# Fitting a minibinder to the helices of PhoU

How can a small protein cover exposed greasy side chains while satisfying the charged and polar groups between them? That is the problem posed by this helical site on the phosphate-specific transport system accessory protein PhoU from Chloroflexota. All structures and binding effects described here are calculated, not measured.

Target sequence: MLRQSFERDLQRLQDQVSVLGSMVQKALLDSVEYLEARDLEASRRLIDDDRYINEKRFEIEADILAVIATQQPMARDLRILAAMLEIITELERIGDYGKGIAKINLMIGENELLKPLVDIPRMADKALDMLRRALDAFMRRDAEAAKAIPKEDDEVDALYNQVNRELMTFIISDPRTIEQANYLLWAAHNLERAADRVTNICERVVFMVTGTMAELDTHFDN

Starting binder: RRRRRRRRDDDDNIELYRRALRLLYEFARAARSGSDSSEIARLYQEWQRLQEEVFDADFDALFR

The predicted pose of the binder on its target:
């Protein structure tokens, strides 16, 4: 195995993971924007376009496995490839949450929103900022940057709890609001889960660099 | 936290959704009527547990 050949394969694979990351970031961002705008047609297209995220993930997975089979990487190099396999799985899951928010927009349908959305877009902005920095830490192999991100999940959790409290007041005041309040809570829940997945990506970046498996969430968020 | 995968038929998903809505309605009614705070908390906690299961359900059945 030529070291320069393997390094070119690694760089190519990292670039492809970055492409998948960009597709997922756009899907998550767009899903919330279309919910805010009540753009049902755009949400339908986003749902249909999720197949491209799935296809890209399978392409990268097959490519990683081919590199493993043909290059027979040693322990550190195998850790990098194993981390990429996990990272693309987490990215696809985040894409699923974007698709979920688009489906929620369709489930609300033509009905007017109970209120202008404030905290849901803030949750999205935070989750997307965390994801961007996690992917940057992956590309730079920066374990310290990756370790710093998971504590920010507490901010997303706090926003979720705020959304939850507000929607419960609507439900208590007017039971006719129950269904839409529940849908909006599901939208917030998708964003909470997306931020959770970013924490998993950070764990894989740390493993990729250090060789140590640690659950960064278990380092106590409260 | 890893998302748990489950495969349910369409009728099971719809029933799970209906059960979650019933609990949410009971919670709202208890809170609105000024029921005992421990009963309100119990209903909310039961709804939270069921909500996680509903969230993991495949929405395609509800959507079609």

The 64-residue binder meets the site with three helices. Each round makes replacements in the parent, the best design so far. Replaced residues always belong to the binder, and the partners named for them belong to the target.

## Round 1

What do R3Y and R32A do? Loop residue Arg3 has no lasting partner, while Arg32 in helix 1 rests on Ile172 and hydrogen-bonds to the backbone of Ile172 and Ser173.

Prediction: The variant scores below the parent. Tyr3 finds no partner, and Ala32 only grazes Ile172. A methyl group cannot replace arginine's hydrogen bonds, which probably explains the decline.

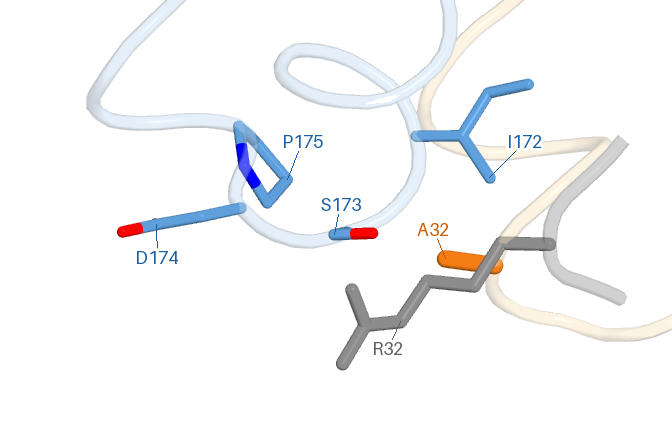
R32A beside target Ile172 and Ser173, with the old side chain gray, the new one orange and target residues blue. In every panel, a dashed line is a polar contact in that particular model; a bond that most other predictions lack is treated as absent in the text.

## Round 2

How does the binder take A31L with E52W? Ala31 in helix 1 sits against Ile172, and Glu52 in helix 2 hydrogen-bonds to His189 and forms a salt bridge with Arg193.

Prediction: The pair is predicted to be very harmful, and the binder has no reliable placement. Leucine may crowd a tight spot, and tryptophan removes a complementary charge, but the effects cannot be separated.

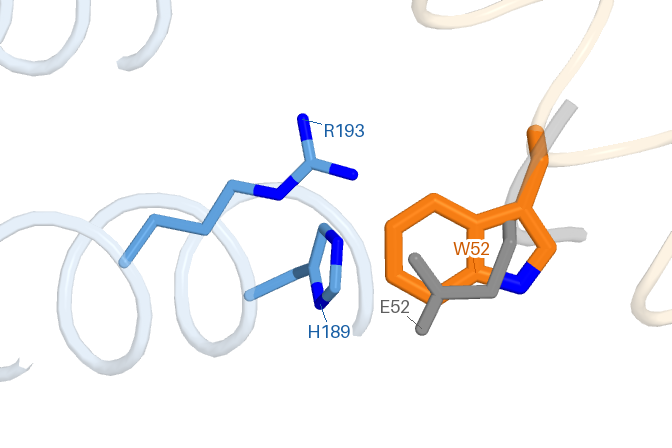
E52W beside target His189 and Arg193.

## Round 3

What follows from F27Y and R32Q in helix 1? Phe27 covers Met168 and Ile172, and Arg32 bonds to the target backbone.

Prediction: Predicted affinity is far lower, with the binding position left uncertain. Tyrosine may put a hydroxyl into greasy surroundings, or glutamine may be too short to reach the backbone.

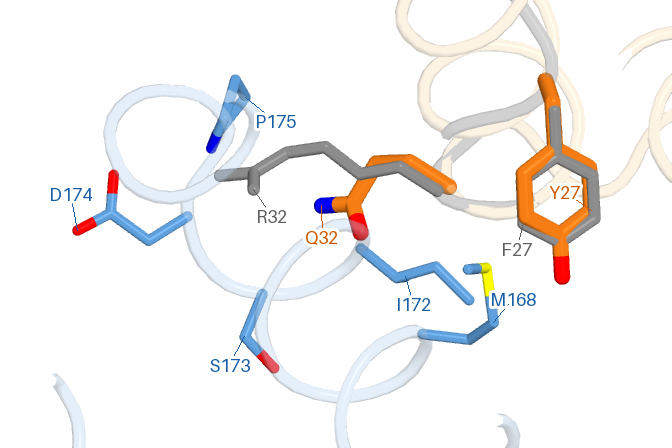
R32Q and F27Y, overlaid on the parent's pose, near target Met168, Ile172 and Ser173.

## Round 4

What about F55Y with F59I? Phe55 in helix 2 touches Tyr97, His189, Asn190 and Arg193, while Phe59 in helix 3 leans on Trp186.

Prediction: This variant scores above the parent and takes its place. Tyr55 lies against Trp186 and His189, and Ile59 reaches Lys103 and Met107 as well as Trp186. A closer fit around the target's tryptophan may outweigh the lost hydrogen bond between binder Glu52 and target His189, though neither replacement can be credited alone.

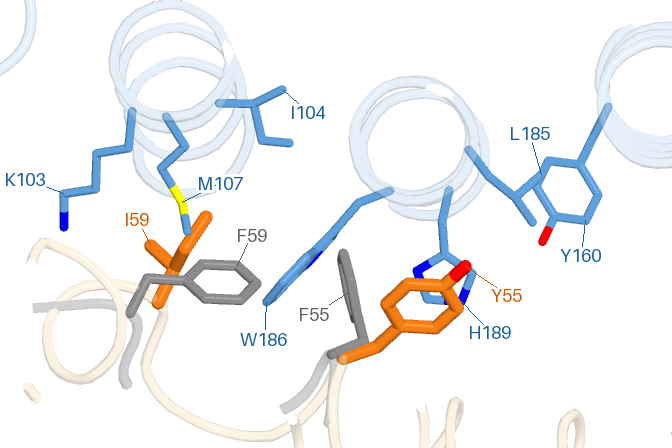
F55Y and F59I among target Lys103, Met107, Trp186 and His189.

## Round 5

How do A20M, F27W and Q45R fare? Ala20 in helix 1 and Gln45 in helix 2 have no regular partners, and Phe27 contacts Met168 and Ile172.

Prediction: Together they are predicted to be harmful. Met20 reaches Asn182, Trp27 keeps the same partners, and Arg45 has none. Binder Leu24 loses target Asn182 and binder Tyr25 loses target Ile178, so the added bulk may shift helix 1, at a cost that new hydrogen bonds elsewhere do not repay.

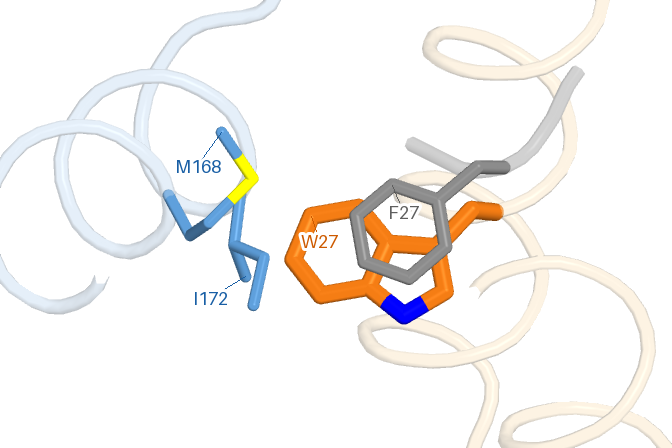
F27W beside target Met168 and Ile172.

## Round 6

What happens when A20M accompanies L62I? Ala20 makes no lasting contact, while Leu62 in helix 3 rests on Met107 and Trp186.

Prediction: Predicted affinity is lower. Met20 merely brushes Asn182 and Trp186, and Ile62 keeps only a faint contact with Met107. Isoleucine branches closer to the backbone than leucine and may fill this space less well.

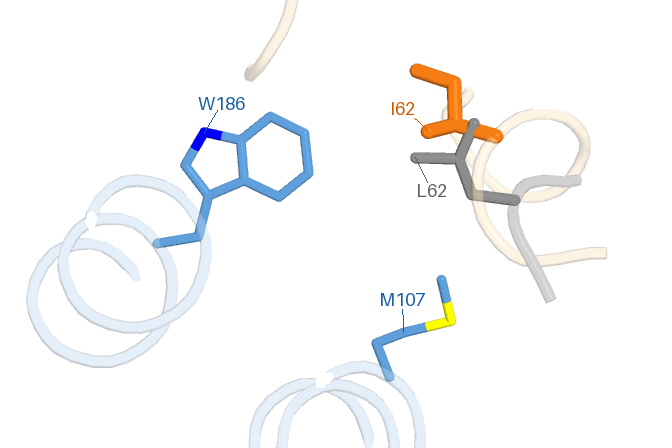
L62I beside target Met107 and Trp186.

## Round 7

What comes of three aromatic replacements, Y17F, Y44F and F63W? Tyr17 in helix 1 hydrogen-bonds to Tyr183 and touches Trp186, and Tyr44 in helix 2 hydrogen-bonds to Asn164 and touches Met168. Phe63 in helix 3 meets Lys103, Leu106 and Met107.

Prediction: The variant scores far below the parent. Both new phenylalanines keep nonpolar contacts but lack the hydroxyl for hydrogen bonding, and Trp63 retains only Leu106. Any of these losses could contribute.

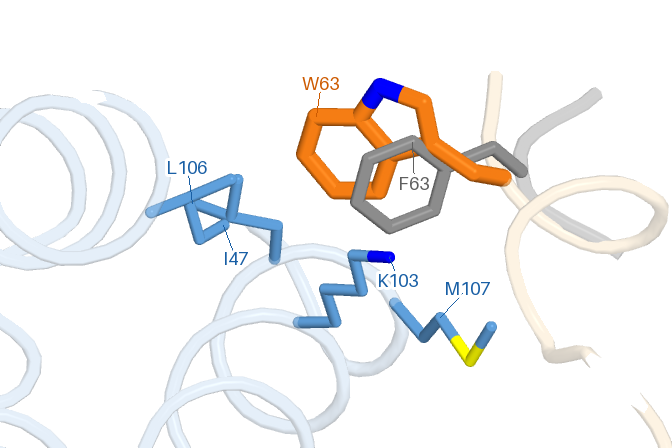
F63W near target Lys103, Leu106 and Met107.

## Round 8

What is the effect of A28E with F63L? Ala28 in helix 1 faces Ile171, and Phe63 lies across Lys103, Leu106 and Met107.

Prediction: Predicted affinity drops steeply, and no dependable binding arrangement emerges. A carboxylate pressed against isoleucine would shed water without gaining a partner, though the smaller side chain at 63 may also matter.

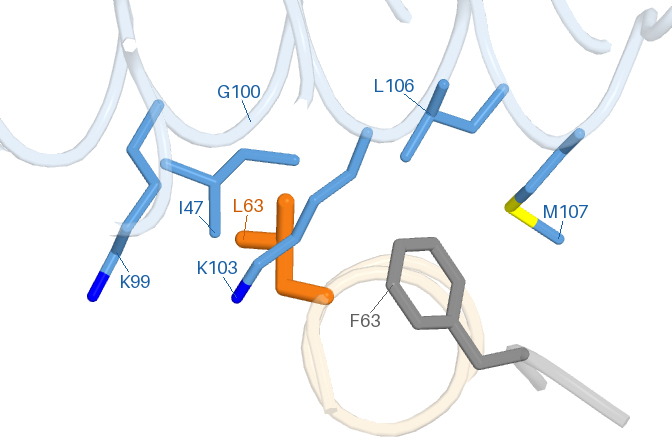
F63L, overlaid on the parent's pose, near target Lys103, Leu106 and Met107.

## Round 9

And F63L with L21A? Leu21 in helix 1 lies against Glu179, while Phe63 has the same three partners.

Prediction: This pairing is predicted to be strongly harmful. Ala21 loses touch with the target, whereas Leu63 still meets Lys103, Leu106 and Met107. The gap at 21 is a plausible cause, but leucine may also cover its partners less fully than a ring does.

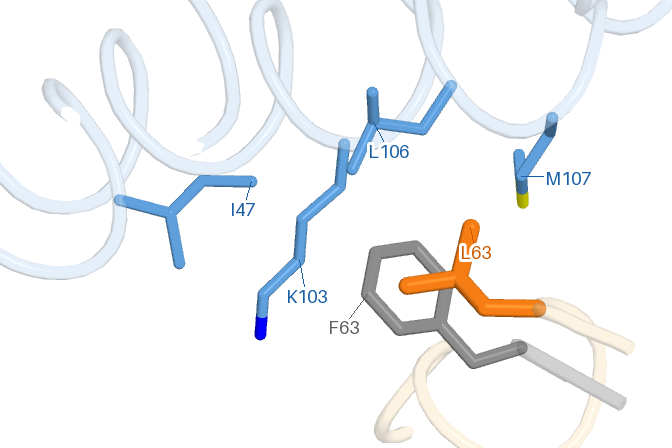
F63L beside target Lys103, Leu106 and Met107.

## Round 10

How do A20M, L21M and F27W combine in helix 1? Ala20 has no partner, Leu21 touches Glu179, and Phe27 touches Met168 and Ile172.

Prediction: Predicted affinity is higher, and all three enter the parent. Met21 stretches across Ile178, Glu179 and Asn182, Met20 skims Asn182, and Trp27 keeps its partners. Binder Gln51 and Tyr55 gain hydrogen bonds to target Tyr160 and the Asn182 backbone, respectively. Comparison with round 5 suggests that the long, flexible Met21 helps, although that round also carried Q45R.

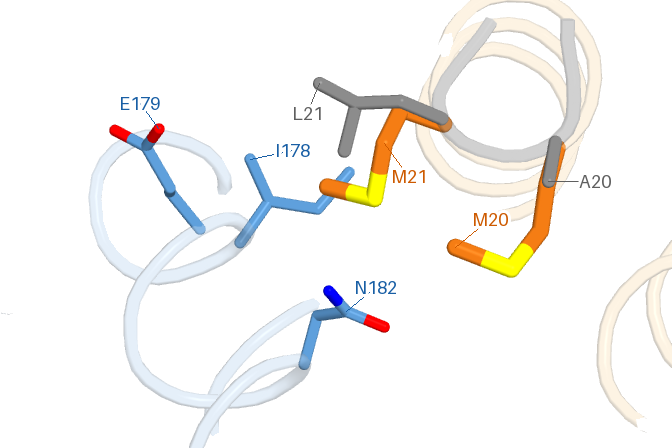
L21M and A20M near target Ile178, Glu179 and Asn182.

## Round 11

Where do R32Y and E52L lead? Arg32 touches Pro175 and bonds to the backbone of Ile172 and Ser173, while Glu52 pairs with Arg193.

Prediction: The result falls far below the parent, and the model cannot place the binder with certainty. Removing polar anchors from two helices at once is a likely reason.

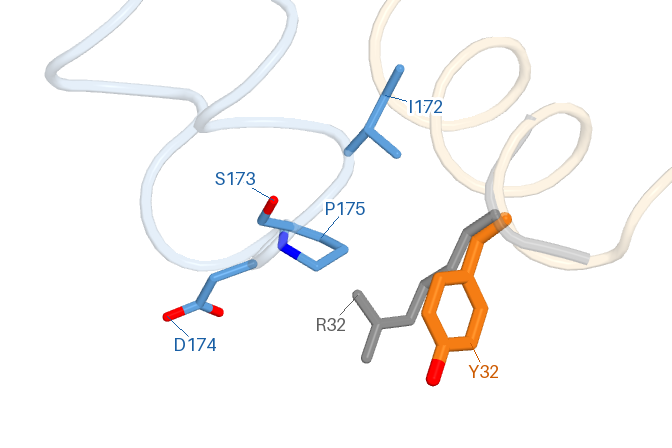
R32Y, overlaid on the parent's pose, near target Ile172, Ser173 and Pro175.

## Round 12

What do R1V, R32A and Y55A bring? Loop residue Arg1 has no partner, and Arg32 holds the target backbone. Tyr55 contacts Asn182, Leu185, Trp186 and His189, hydrogen-bonding to Asn182 and, through its own backbone, to Trp186.

Prediction: The set is predicted to be very harmful. Val1 and Ala32 make no lasting contact, and Ala55 hardly reaches Trp186 and His189. The drop exceeds that of round 1, which also had R32A, hinting that the ring at 55 matters, though the parents differ.

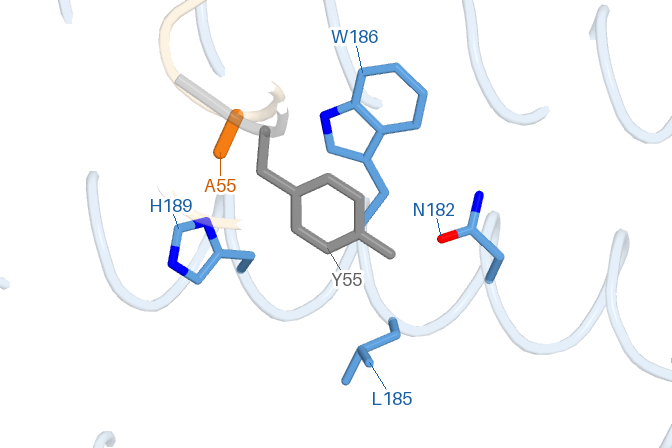
Y55A beside target Asn182, Leu185, Trp186 and His189.

## Round 13

What about Q51L and Y55F in helix 2? Gln51 hydrogen-bonds to Tyr160, and Tyr55 to Asn182.

Prediction: Predicted affinity is much lower. Leu51 only brushes Tyr160, Asn182 and Leu185. Phe55 stays on Trp186 and His189 and gains a backbone hydrogen bond to Arg193, but loses Asn182. This patch seems to need polar groups as well as bulk.

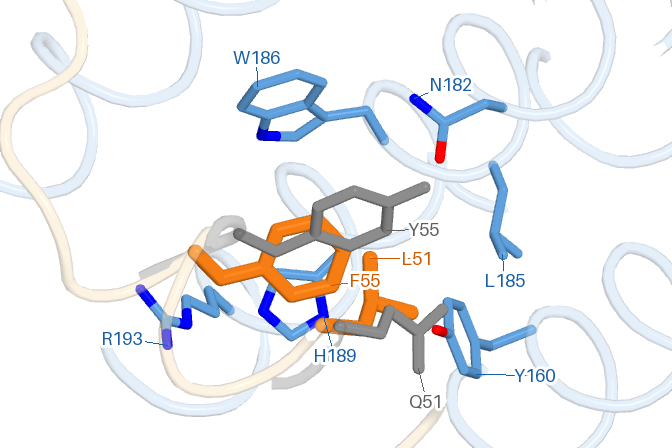
Y55F and Q51L near target Tyr160, Asn182, Trp186 and His189.

## Round 14

How does helix 1 respond to R19E and Y25R? Arg19 has no regular partner, and Tyr25 rests on Ile178.

Prediction: The pair is predicted to be helpful and is carried forward. Arg25 keeps Ile178 and adds a salt bridge to Glu179, while Glu19 stays clear of the target. Arginine's carbon chain and charged tip suit these neighbors and probably explain the gain, although Glu19 could contribute indirectly.

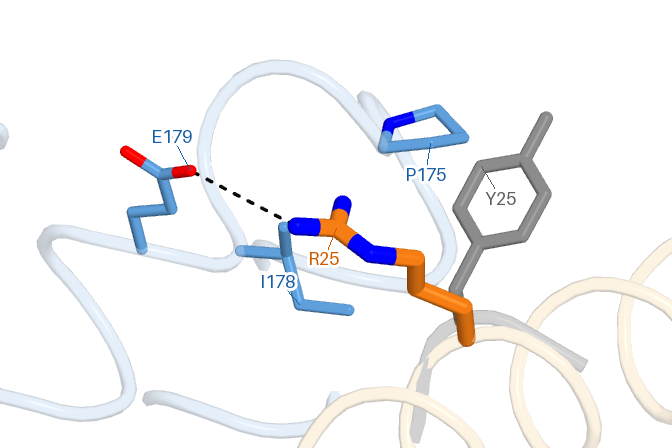
Y25R beside target Pro175, Ile178 and Glu179.

## Round 15

What do L23V in helix 1 and Q48E in helix 2 do? Neither original residue keeps a contact with the target.

Prediction: The variant scores far below the parent. Neither new residue touches the target, yet binder Tyr55 moves from target Asn182 toward Asn190 and Arg193. Direct contacts do not explain this; valine's weaker preference for helices or the added charge may disturb the binder.

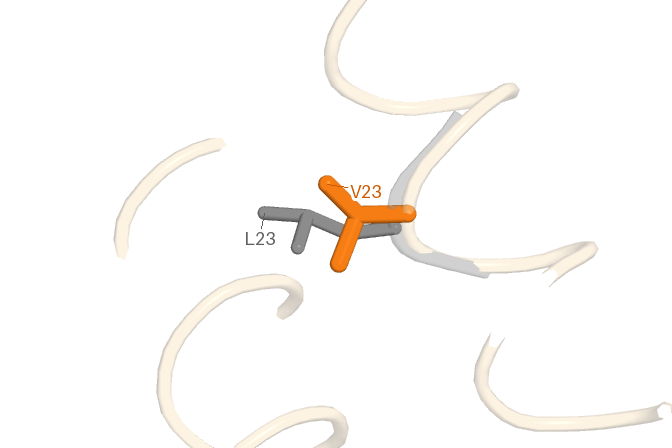
Close-up of L23V, with no target residue near enough to draw.

## Round 16

What follows from D9Q and D58P? Both aspartates lie in loops, without lasting target partners.

Prediction: The pair is predicted to be harmless, scoring about level with the parent, which is retained. Gln9 and Pro58 also lack partners, and the loop apparently accommodates proline's rigid ring.

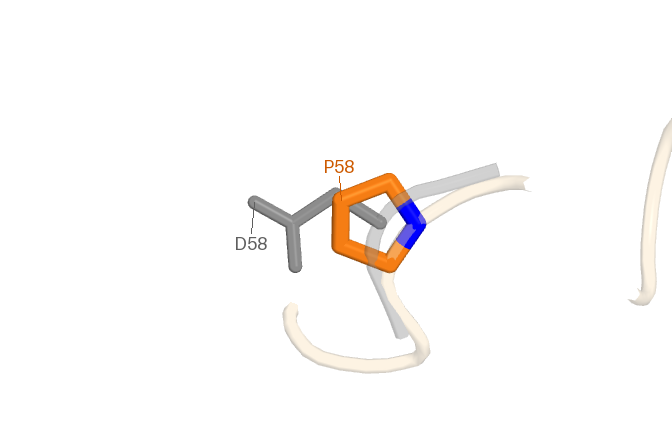
Close-up of D58P, with no target residue near enough to draw.

## Round 17

How do R4S and A41D fare? Arg4 in a loop and Ala41 in helix 2 have no regular target contacts.

Prediction: Predicted affinity is essentially unchanged, and the parent stays. Ser4 and Asp41 remain out of contact, which probably explains the tolerance.

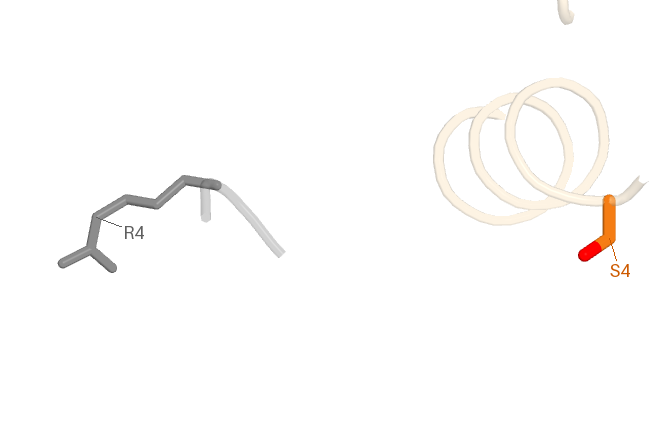
R4S, with the old binder overlaid on the new pose and no target residue near enough to draw.

## Round 18

What comes of E52P, Y55E and D60T? Glu52 engages His189 and Arg193, Tyr55 spans Asn182, Leu185, Trp186 and His189, and Asp60 in helix 3 forms a salt bridge with Lys103.

Prediction: The variant scores far below the parent. Pro52 and Thr60 scarcely reach Arg193 and Lys103, respectively. Glu55 touches Trp186 and hydrogen-bonds to His189 but loses Asn182 and Leu185. The missing salt bridges and ring, plus a proline within a helix, could all contribute.

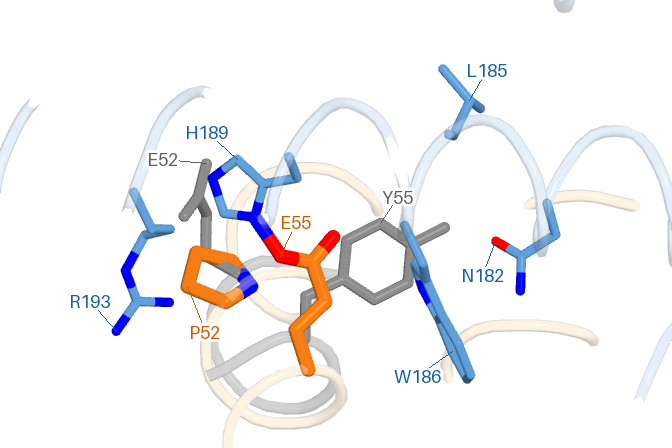
Y55E and E52P near target Asn182, Trp186, His189 and Arg193.

## What the target wants

The best design comes from round 14 and carries R19E, A20M, L21M, Y25R, F27W, F55Y and F59I. Its predicted affinity is far higher than at the start, and its interface is modelled with confidence.

Final binder: RRRRRRRRDDDDNIELYREMMRLLREWARAARSGSDSSEIARLYQEWQRLQEEVYDADIDALFR

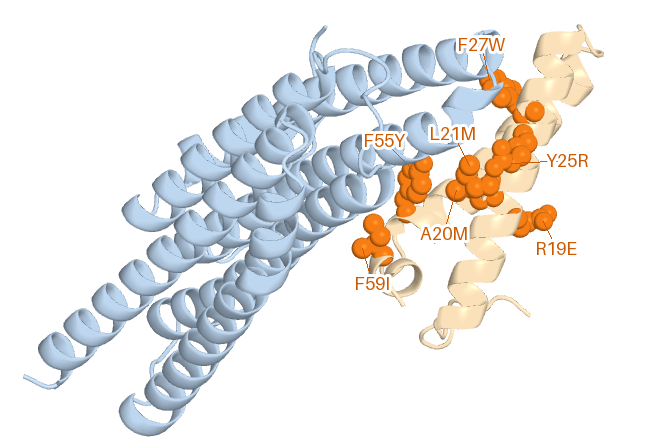
The final complex, with the target pale blue, the binder pale orange and side chains that differ from the start as orange spheres.

The predictions favor nonpolar cover for two target patches. Binder Leu24, Trp27, Ala31 and Trp47 gather around target Met168, Ile171 and Ile172. Binder Val54, Ile59, Leu62 and Phe63 cover the region of target Trp186, Leu106 and Met107.

Where polar and greasy groups mingle, the predictions favor long or dual-purpose side chains: binder Met21 and Arg25 at target Ile178 and Glu179, and binder Tyr55 between target Asn182 and Trp186. Binder Tyr17, Tyr44 and Gln51 hydrogen-bond to target Asn182, Asn164 and Tyr160, respectively, and binder Arg32 holds the backbone of target Ile172 and Ser173. Binder Glu52 and Asp56 pair with target Arg193, and binder Asp60 with target Lys103.

The predictions weigh against stripping these polar groups, shrinking binder positions 21 or 55, replacing the phenylalanine at 63, or putting bulk or charge at 28 and 31, although each warning rests on combined replacements. The loop changes at 4, 9 and 58 appear tolerated, but a helical position can matter even without touching the target.